# Minibinder interface with an ArsR family transcriptional regulator

The target is an ArsR family transcriptional regulator from unclassified Alphaproteobacteria.

Target sequence: MEIKSAAASLTALGHEGRLVVYRRLVRAGPAGLAAGVLAREVGLAPNTLSASLKVLVHAGLVTSRRDGRSVVYAAAFDHMATLIAYLVENCCLEAIALPSCIVAEGMS

Starting binder: MKNFEEAIEELLELAEDKEEKISIATGVVALFEIFIELNGDKSEELKEMAEKLIEKVKEILRELEDDDS

A model of the two together, with the target as the first chain:
Amino acid sequence: MEIKSAAASLTALGHEGRLVVYRRLVRAGPAGLAAGVLAREVGLAPNTLSASLKVLVHAGLVTSRRDGRSVVYAAAFDHMATLIAYLVENCCLEAIALPSCIVAEGMS
Amino acid sequence: MKNFEEAIEELLELAEDKEEKISIATGVVALFEIFIELNGDKSEELKEMAEKLIEKVKEILRELEDDDS
């Protein structure tokens, strides 16, 4: 992982509104959530949610896909794992195997 | 080999201003809080590790927020 990519991801997470969106997608697991469901659950206007998601997607923290007429967003768990590994790779914790960031459905 | 604090300082050196430095450090705290939520009940050892890392970054954040001289 490049240092500029890591910095962009961390900057995207360091915003309260974007973090709320990201955490909800993490709780949704790899299946993700449709944009309309996500907007209702986090209480954001559609334009505000769209802006947050664009930043998160650009930073690599969120992926999108089309499911028929809907767009579904999901947290990029492999990217999260890579970002954590980047931060701890060379410290006293580097010997600890970091788990894949797989979110069980029952964590919500 | 870099340690965790050196990795954080390298990231902060990329920041354009104080606000971006705060965002990066806040993002690191958020990332490890999510890690604890996902994994903390499975391993007390990993939870304690992540909590120590969070505290180190919070010290950096306090210094960033207080640095106006």

Every structure and effect reported here comes from computational prediction, with nothing measured.

## The binder's N-terminal end and helix 2

Round 1 makes Met1→His and Phe35→Ile in the starting binder, whose Met1 touches target Asn90 and whose Phe35 touches target Ile84. For binding, the pair is predicted to be neutral, so the starting design remains the current lead. His1 hydrogen-bonds to the backbone of target Tyr86 and Ile35 still reaches Ile84, but binder Ile34 and Leu38 lose target Met80. Gains and losses may cancel.

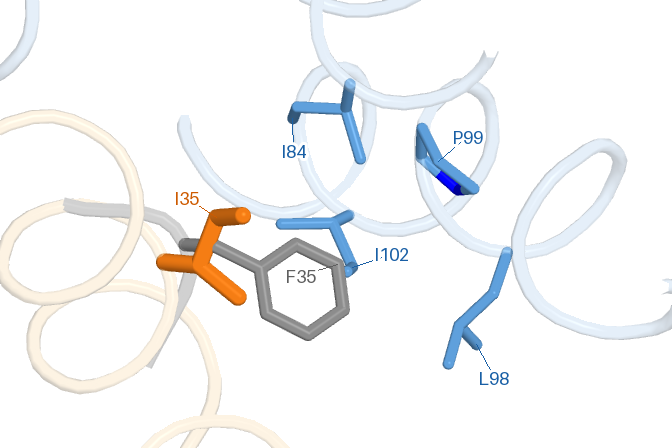
Phe35→Ile near target Ile84, Leu98 and Ile102, with the old side chain gray, the new one orange and the target's residues blue. Throughout, dashed lines are the polar contacts of just the one model drawn; the text counts only contacts that most of the models share.

Round 2 tries Glu10→Phe and Val28→His. Glu10 grazes target Ile3, and Val28 lies against target Leu10 and Leu87. Against the current lead, the pair likely loses on predicted binding and is dropped. Phe10 meets Ile3 and His28 keeps both leucines, but binder Phe4 and Leu11 lose contacts. A polar ring may sit poorly between leucines.

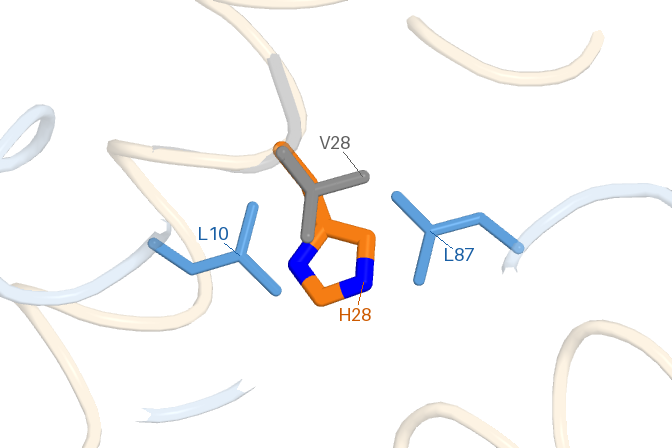
Val28→His beside target Leu10 and Leu87.

Round 3 combines Phe4→Leu and Ala7→Ser. Phe4 rests on target Leu87 and Cys91, while Ala7 brushes Leu87. This variant is modelled to bind worse and is set aside. Leu4 no longer reaches Cys91, and Ser7 only skims target Tyr86 and Leu87. The likely cost is reduced hydrophobic cover over this patch.

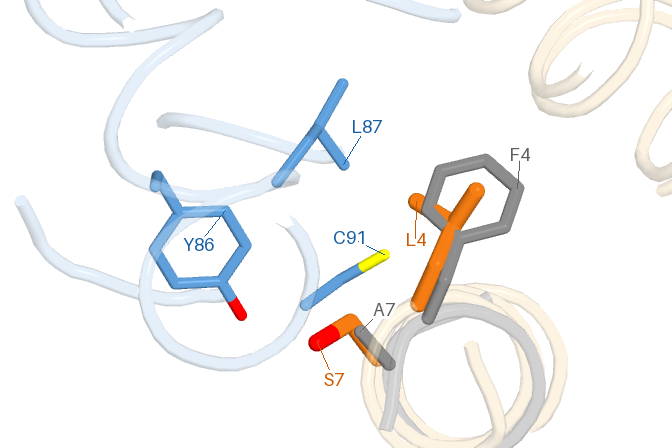
Phe4→Leu and Ala7→Ser with target Tyr86, Leu87 and Cys91.

Round 4 introduces Asn3→Trp and Ala30→Lys. Asn3 lightly touches target Asn90 and Cys91, and Ala30 meets target Leu19. The variant's predicted affinity seems lower than the current lead's, which stands. Trp3 leans on Asn90 and Lys30 on Leu19, while binder Leu38 loses target Met107. A long, charged side chain may suit Leu19 less than alanine does.

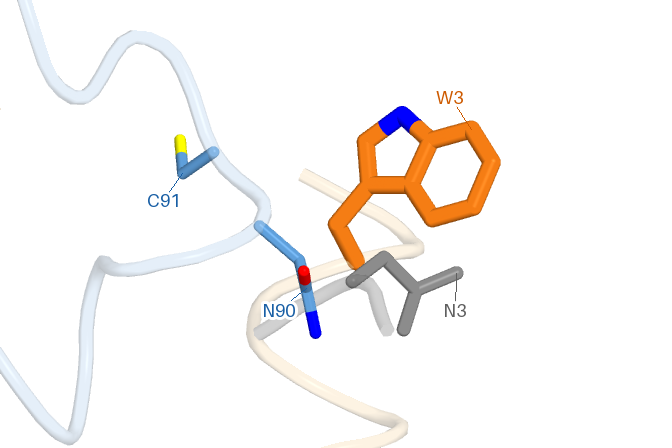
Asn3→Trp next to target Asn90 and Cys91.

Round 5 pairs Ala30→Leu, again at target Leu19, with Leu31→Met, where the leucine nestles among target Leu13, Leu83 and Ile84. For binding, the pair is predicted to be strongly detrimental and is discarded. Both residues keep their partners, so the contacts do not explain the drop. Crowding at position 30 is one possibility.

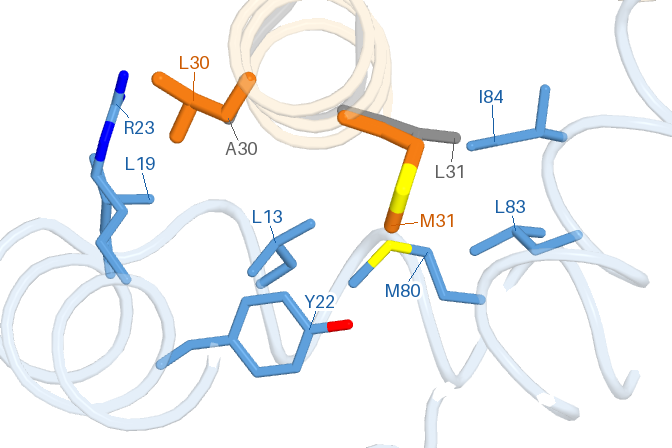
Ala30→Leu and Leu31→Met among target Leu13, Leu19, Leu83 and Ile84.

Round 6 makes Phe4→Met and Glu37→Phe. Phe4 covers target Leu87 and Cys91, and Glu37 forms salt bridges with target Arg23 and Arg27. In the model, this pair likely loses to the current lead and is not kept. Met4 only grazes Leu87, and Phe37 lies against Arg27 without complementing its charge. Either loss could account for the result.

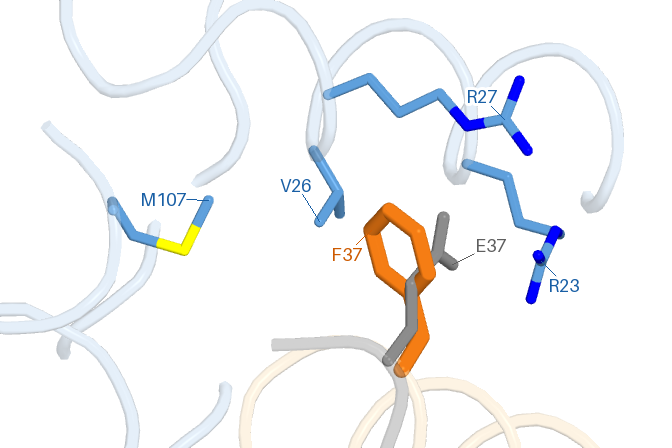
Glu37→Phe facing target Arg23 and Arg27.

## Helix 1 and the middle of helix 2

Round 7 tries Leu11→Ile and Leu14→Val. Binder Leu11 contacts target Ile3, Ala6, Ala7, Leu10 and Tyr86, while Leu14 meets target Ile3 and Lys4. The variant is computed to bind better and becomes the current lead. Ile11 keeps all but Ala6, and Val14 trades Lys4 for Ala7. Binder Leu46 gains target Leu98, though Leu38 loses Met107. Compact, β-branched side chains may fit the target's first helix more closely, but neither edit is tested alone.

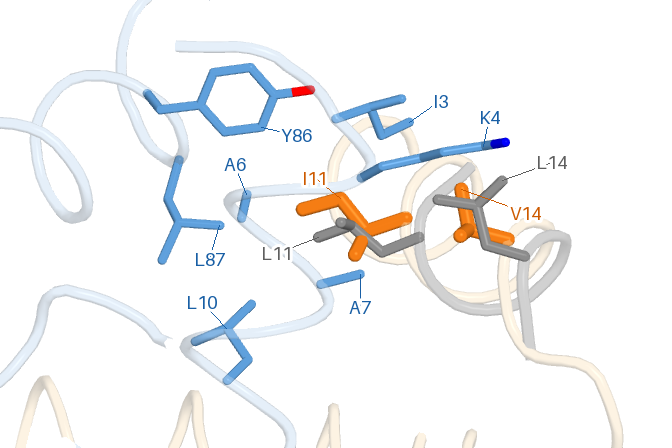
Leu11→Ile and Leu14→Val against target Ile3, Lys4, Ala7, Leu10 and Tyr86.

Round 8 combines Glu10→Trp and Ile34→Gln. Glu10 skims target Ile3, and Ile34 sits among target Tyr22, Arg23, Val26 and Met80. Predicted affinity appears far lower than the current lead's, and both edits are dropped. Trp10 reaches target Ile3 and Asn90, but Gln34 gives up Val26 and Met80, and binder Glu37 loses its Arg23 salt bridge. A polar amide probably suits this largely hydrophobic site poorly, and the bulky tryptophan may also contribute.

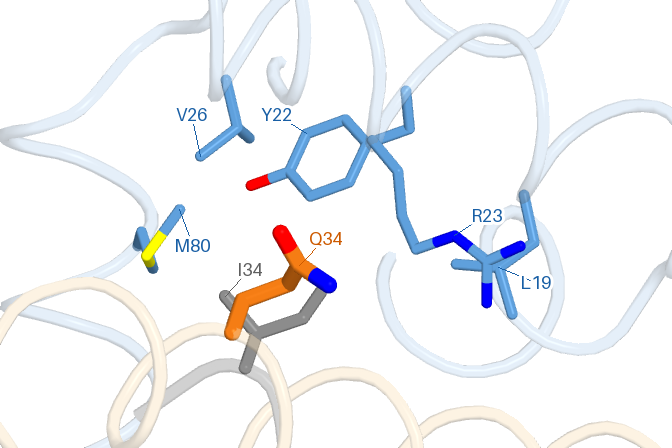
Ile34→Gln near target Tyr22, Arg23, Val26 and Met80.

Round 9 makes Ile34→Val at that same site, along with Glu33→Arg, where the glutamate brushes target Arg23. The expected effect on binding is neutral, leaving the current lead in place. Arg33 has no lasting target contact, while Val34 retains the isoleucine's partners. This suggests that position 34 can shrink a little if it stays hydrophobic.

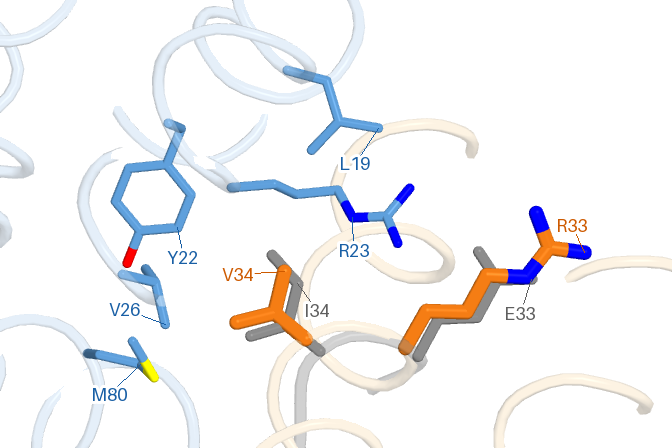
Glu33→Arg and Ile34→Val by target Tyr22, Arg23, Val26 and Met80.

Round 10 introduces Phe4→Glu and Ser23→Glu. Phe4 lies over target Leu87 and Cys91, and Ser23 touches target Thr11. Against the current lead, the pair likely loses on modelled binding and is left behind. Glu23 keeps Thr11, but Glu4 loses Leu87 and binder Ile11 loses target Tyr86. A carboxylate is probably a poor substitute for the ring on this nonpolar surface.

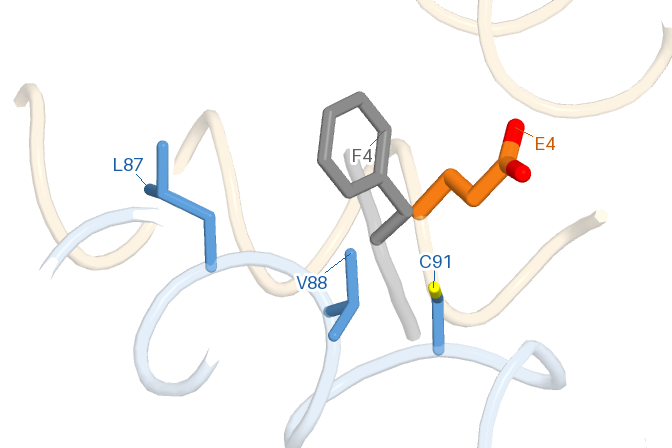
Phe4→Glu beside target Leu87 and Cys91.

## Helix 3, helix 2 and the N-terminal loop

Round 11 tries Lys42→Arg and Leu46→Phe. Lys42 forms a salt bridge with target Glu105, and Leu46 rests on target Ala97 and Leu98. This variant is predicted to bind worse, so the current lead holds. Arg42 loses the bridge and only grazes target Ser100, Phe46 skims target Glu94 through Ala97, and binder Glu37 loses its Arg27 bridge. The larger side chains seem to fit less well despite their similar chemistry.

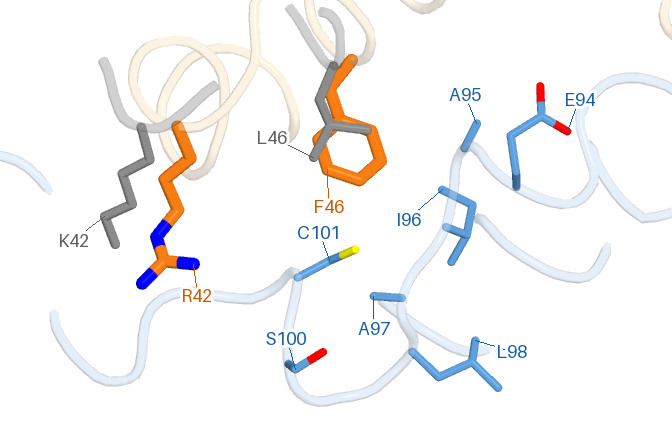
Lys42→Arg and Leu46→Phe along target Glu94, Ala97, Leu98 and Ser100.

Round 12 pairs Asn3→Glu with Leu53→Met. Asn3 makes slight contact with target Cys91, as Leu53 does with target Val88 and Cys92. Computed affinity seems lower than the current lead's, and the pair is dropped. Glu3 now meets target Asn90 and Cys91, and Met53 settles against Val88 and Cys92. These fuller contacts leave the loss unexplained.

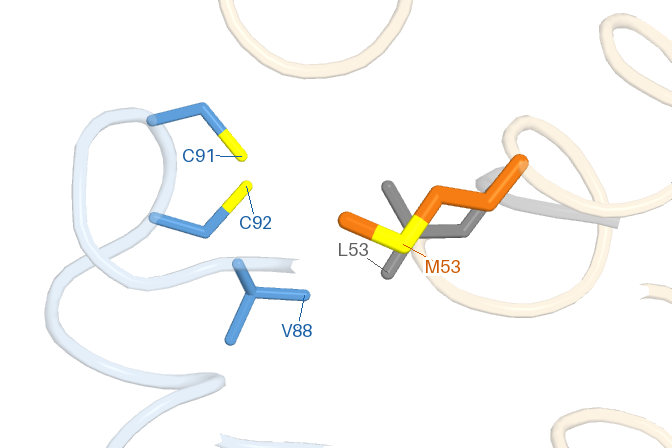
Leu53→Met near target Val88 and Cys92.

Round 13 makes Ser23→Glu, at target Thr11, and Leu31→Ile, amid target Leu13, Leu83 and Ile84. As far as predicted binding goes, the pair is neutral and is not adopted. Glu23 keeps Thr11, and Ile31 swaps Leu83 for target Met80, apparently an even hydrophobic trade. The tolerance of Glu23 here points toward Phe4→Glu as the cost in round 10.

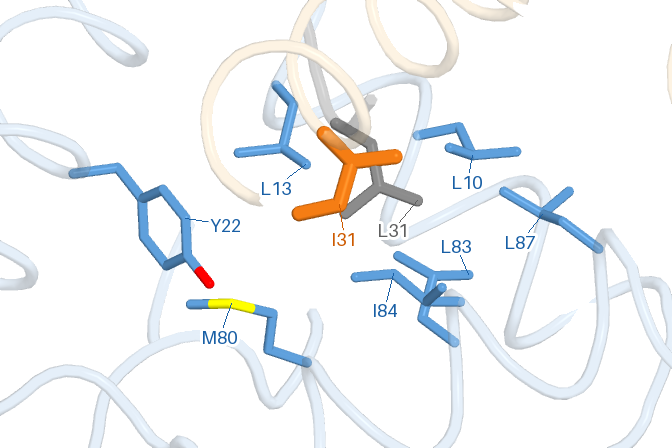
Leu31→Ile among target Leu13, Met80, Leu83 and Ile84.

Round 14 combines Asn3→Asp and Phe4→Leu. Asn3 brushes target Cys91, and Phe4 spans Leu87 and Cys91. The pair likely loses to the current lead on computed binding and is set aside. Asp3 meets target Asn90, while Leu4 again falls short of Cys91. The repeat suggests that the ring's reach matters, although Phe4 is never edited alone.

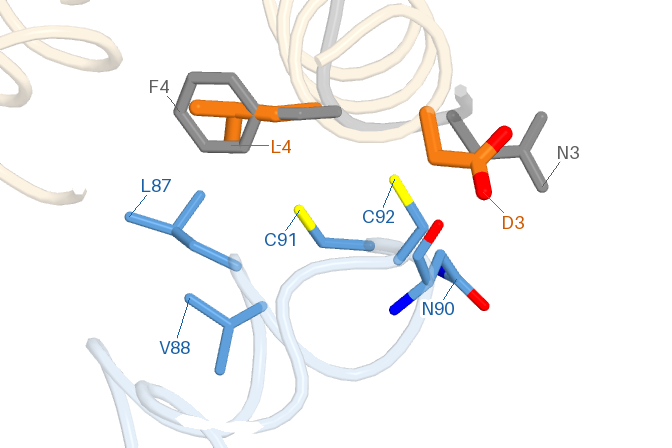
Asn3→Asp and Phe4→Leu with target Leu87, Asn90 and Cys91.

## The target's C-terminal region and the Leu87 patch

Round 15 introduces Ala7→Ile and Asn39→Phe. Binder Ala7 grazes target Leu87, and Asn39 touches target Cys101. The variant is modelled to bind better and takes over as the current lead. Ile7 sits firmly on Leu87, and Phe39 spreads across target Cys101, Ile102 and Glu105. Binder Met49 gains target Cys92, while Ile34 loses Met80 and Phe35 loses Ile84. Both edits plausibly bury more nonpolar surface, and their shares cannot be separated.

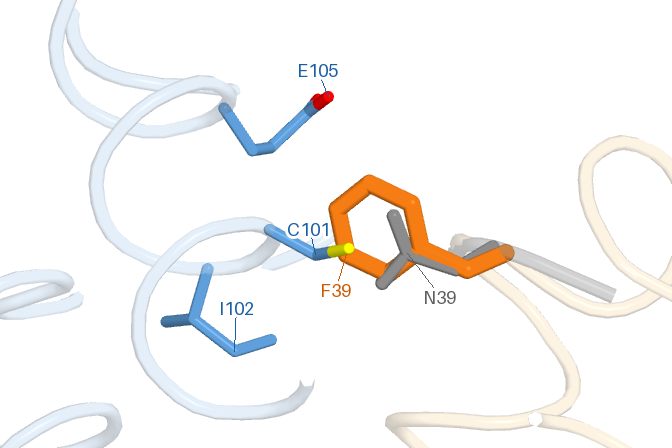
Asn39→Phe against target Cys101, Ile102 and Glu105.

Round 16 tries Thr26→Lys and Met49→Phe. Thr26 lies on target Gly14, and Met49 contacts target Cys92, Glu94 and Ala95. Predicted affinity seems about the same as that of the current lead, which stays. Lys26 only skims Gly14, while Phe49 trades Glu94 for target Cys91 and Leu98. A gain at one site may offset a loss at the other.

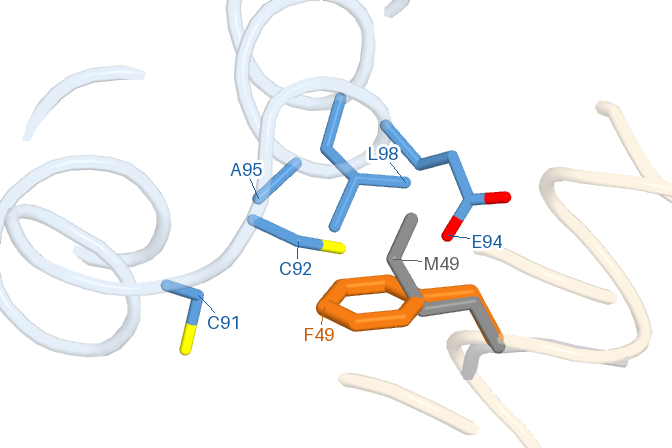
Met49→Phe among target Cys91, Cys92, Ala95 and Leu98.

Round 17 makes Ile11→Ser and Phe32→Leu. Ile11 contacts target Ile3, Ala7, Leu10 and Tyr86, and Phe32 covers target Leu87 and Val88. For binding, the pair is predicted to be severely detrimental and is discarded. Ser11 is left with a hydrogen bond to Tyr86, and Leu32 has no stable target contact. That polar bond probably cannot replace so much hydrophobic packing.

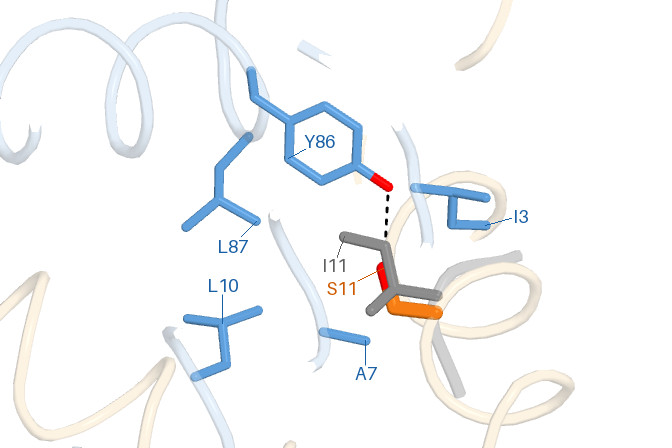
Ile11→Ser near target Ile3, Ala7, Leu10 and Tyr86.

## The whole interface

The best design is the round 15 variant, carrying Ala7→Ile, Leu11→Ile, Leu14→Val and Asn39→Phe. It is predicted to bind better than the starting design, and its interface is modelled with confidence.

Final binder: MKNFEEIIEEILEVAEDKEEKISIATGVVALFEIFIELFGDKSEELKEMAEKLIEKVKEILRELEDDDS

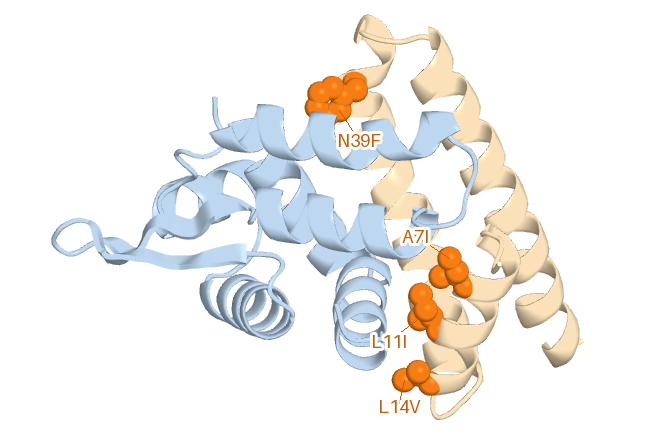
The final complex, with the target pale blue, the binder pale orange and side chains that differ from the start as orange spheres.

The predictions favor a broad hydrophobic face, though paired edits make each position's role an inference. On binder helix 1, they favor Phe4 and Ile7 over target Leu87, and β-branched Ile11 and Val14 against the target's first helix. On helix 2, they favor nonpolar Val28, small Ala30, leucine or isoleucine at 31, Phe32, and isoleucine or valine at 34. Phe39 and Leu46 suit the target's C-terminal region, where binder position 49 accepts methionine or phenylalanine. Charge looks useful where it has a partner, as with binder Glu37 at target Arg23 and Lys42 near target Glu105.

The predictions argue against replacing Phe4, shrinking Phe32, enlarging Ala30 or Leu46, and putting polar side chains at binder positions 11, 28 or 34. No variant with a change at Asn3 or an aromatic ring at position 10 is favored, even when it adds contacts.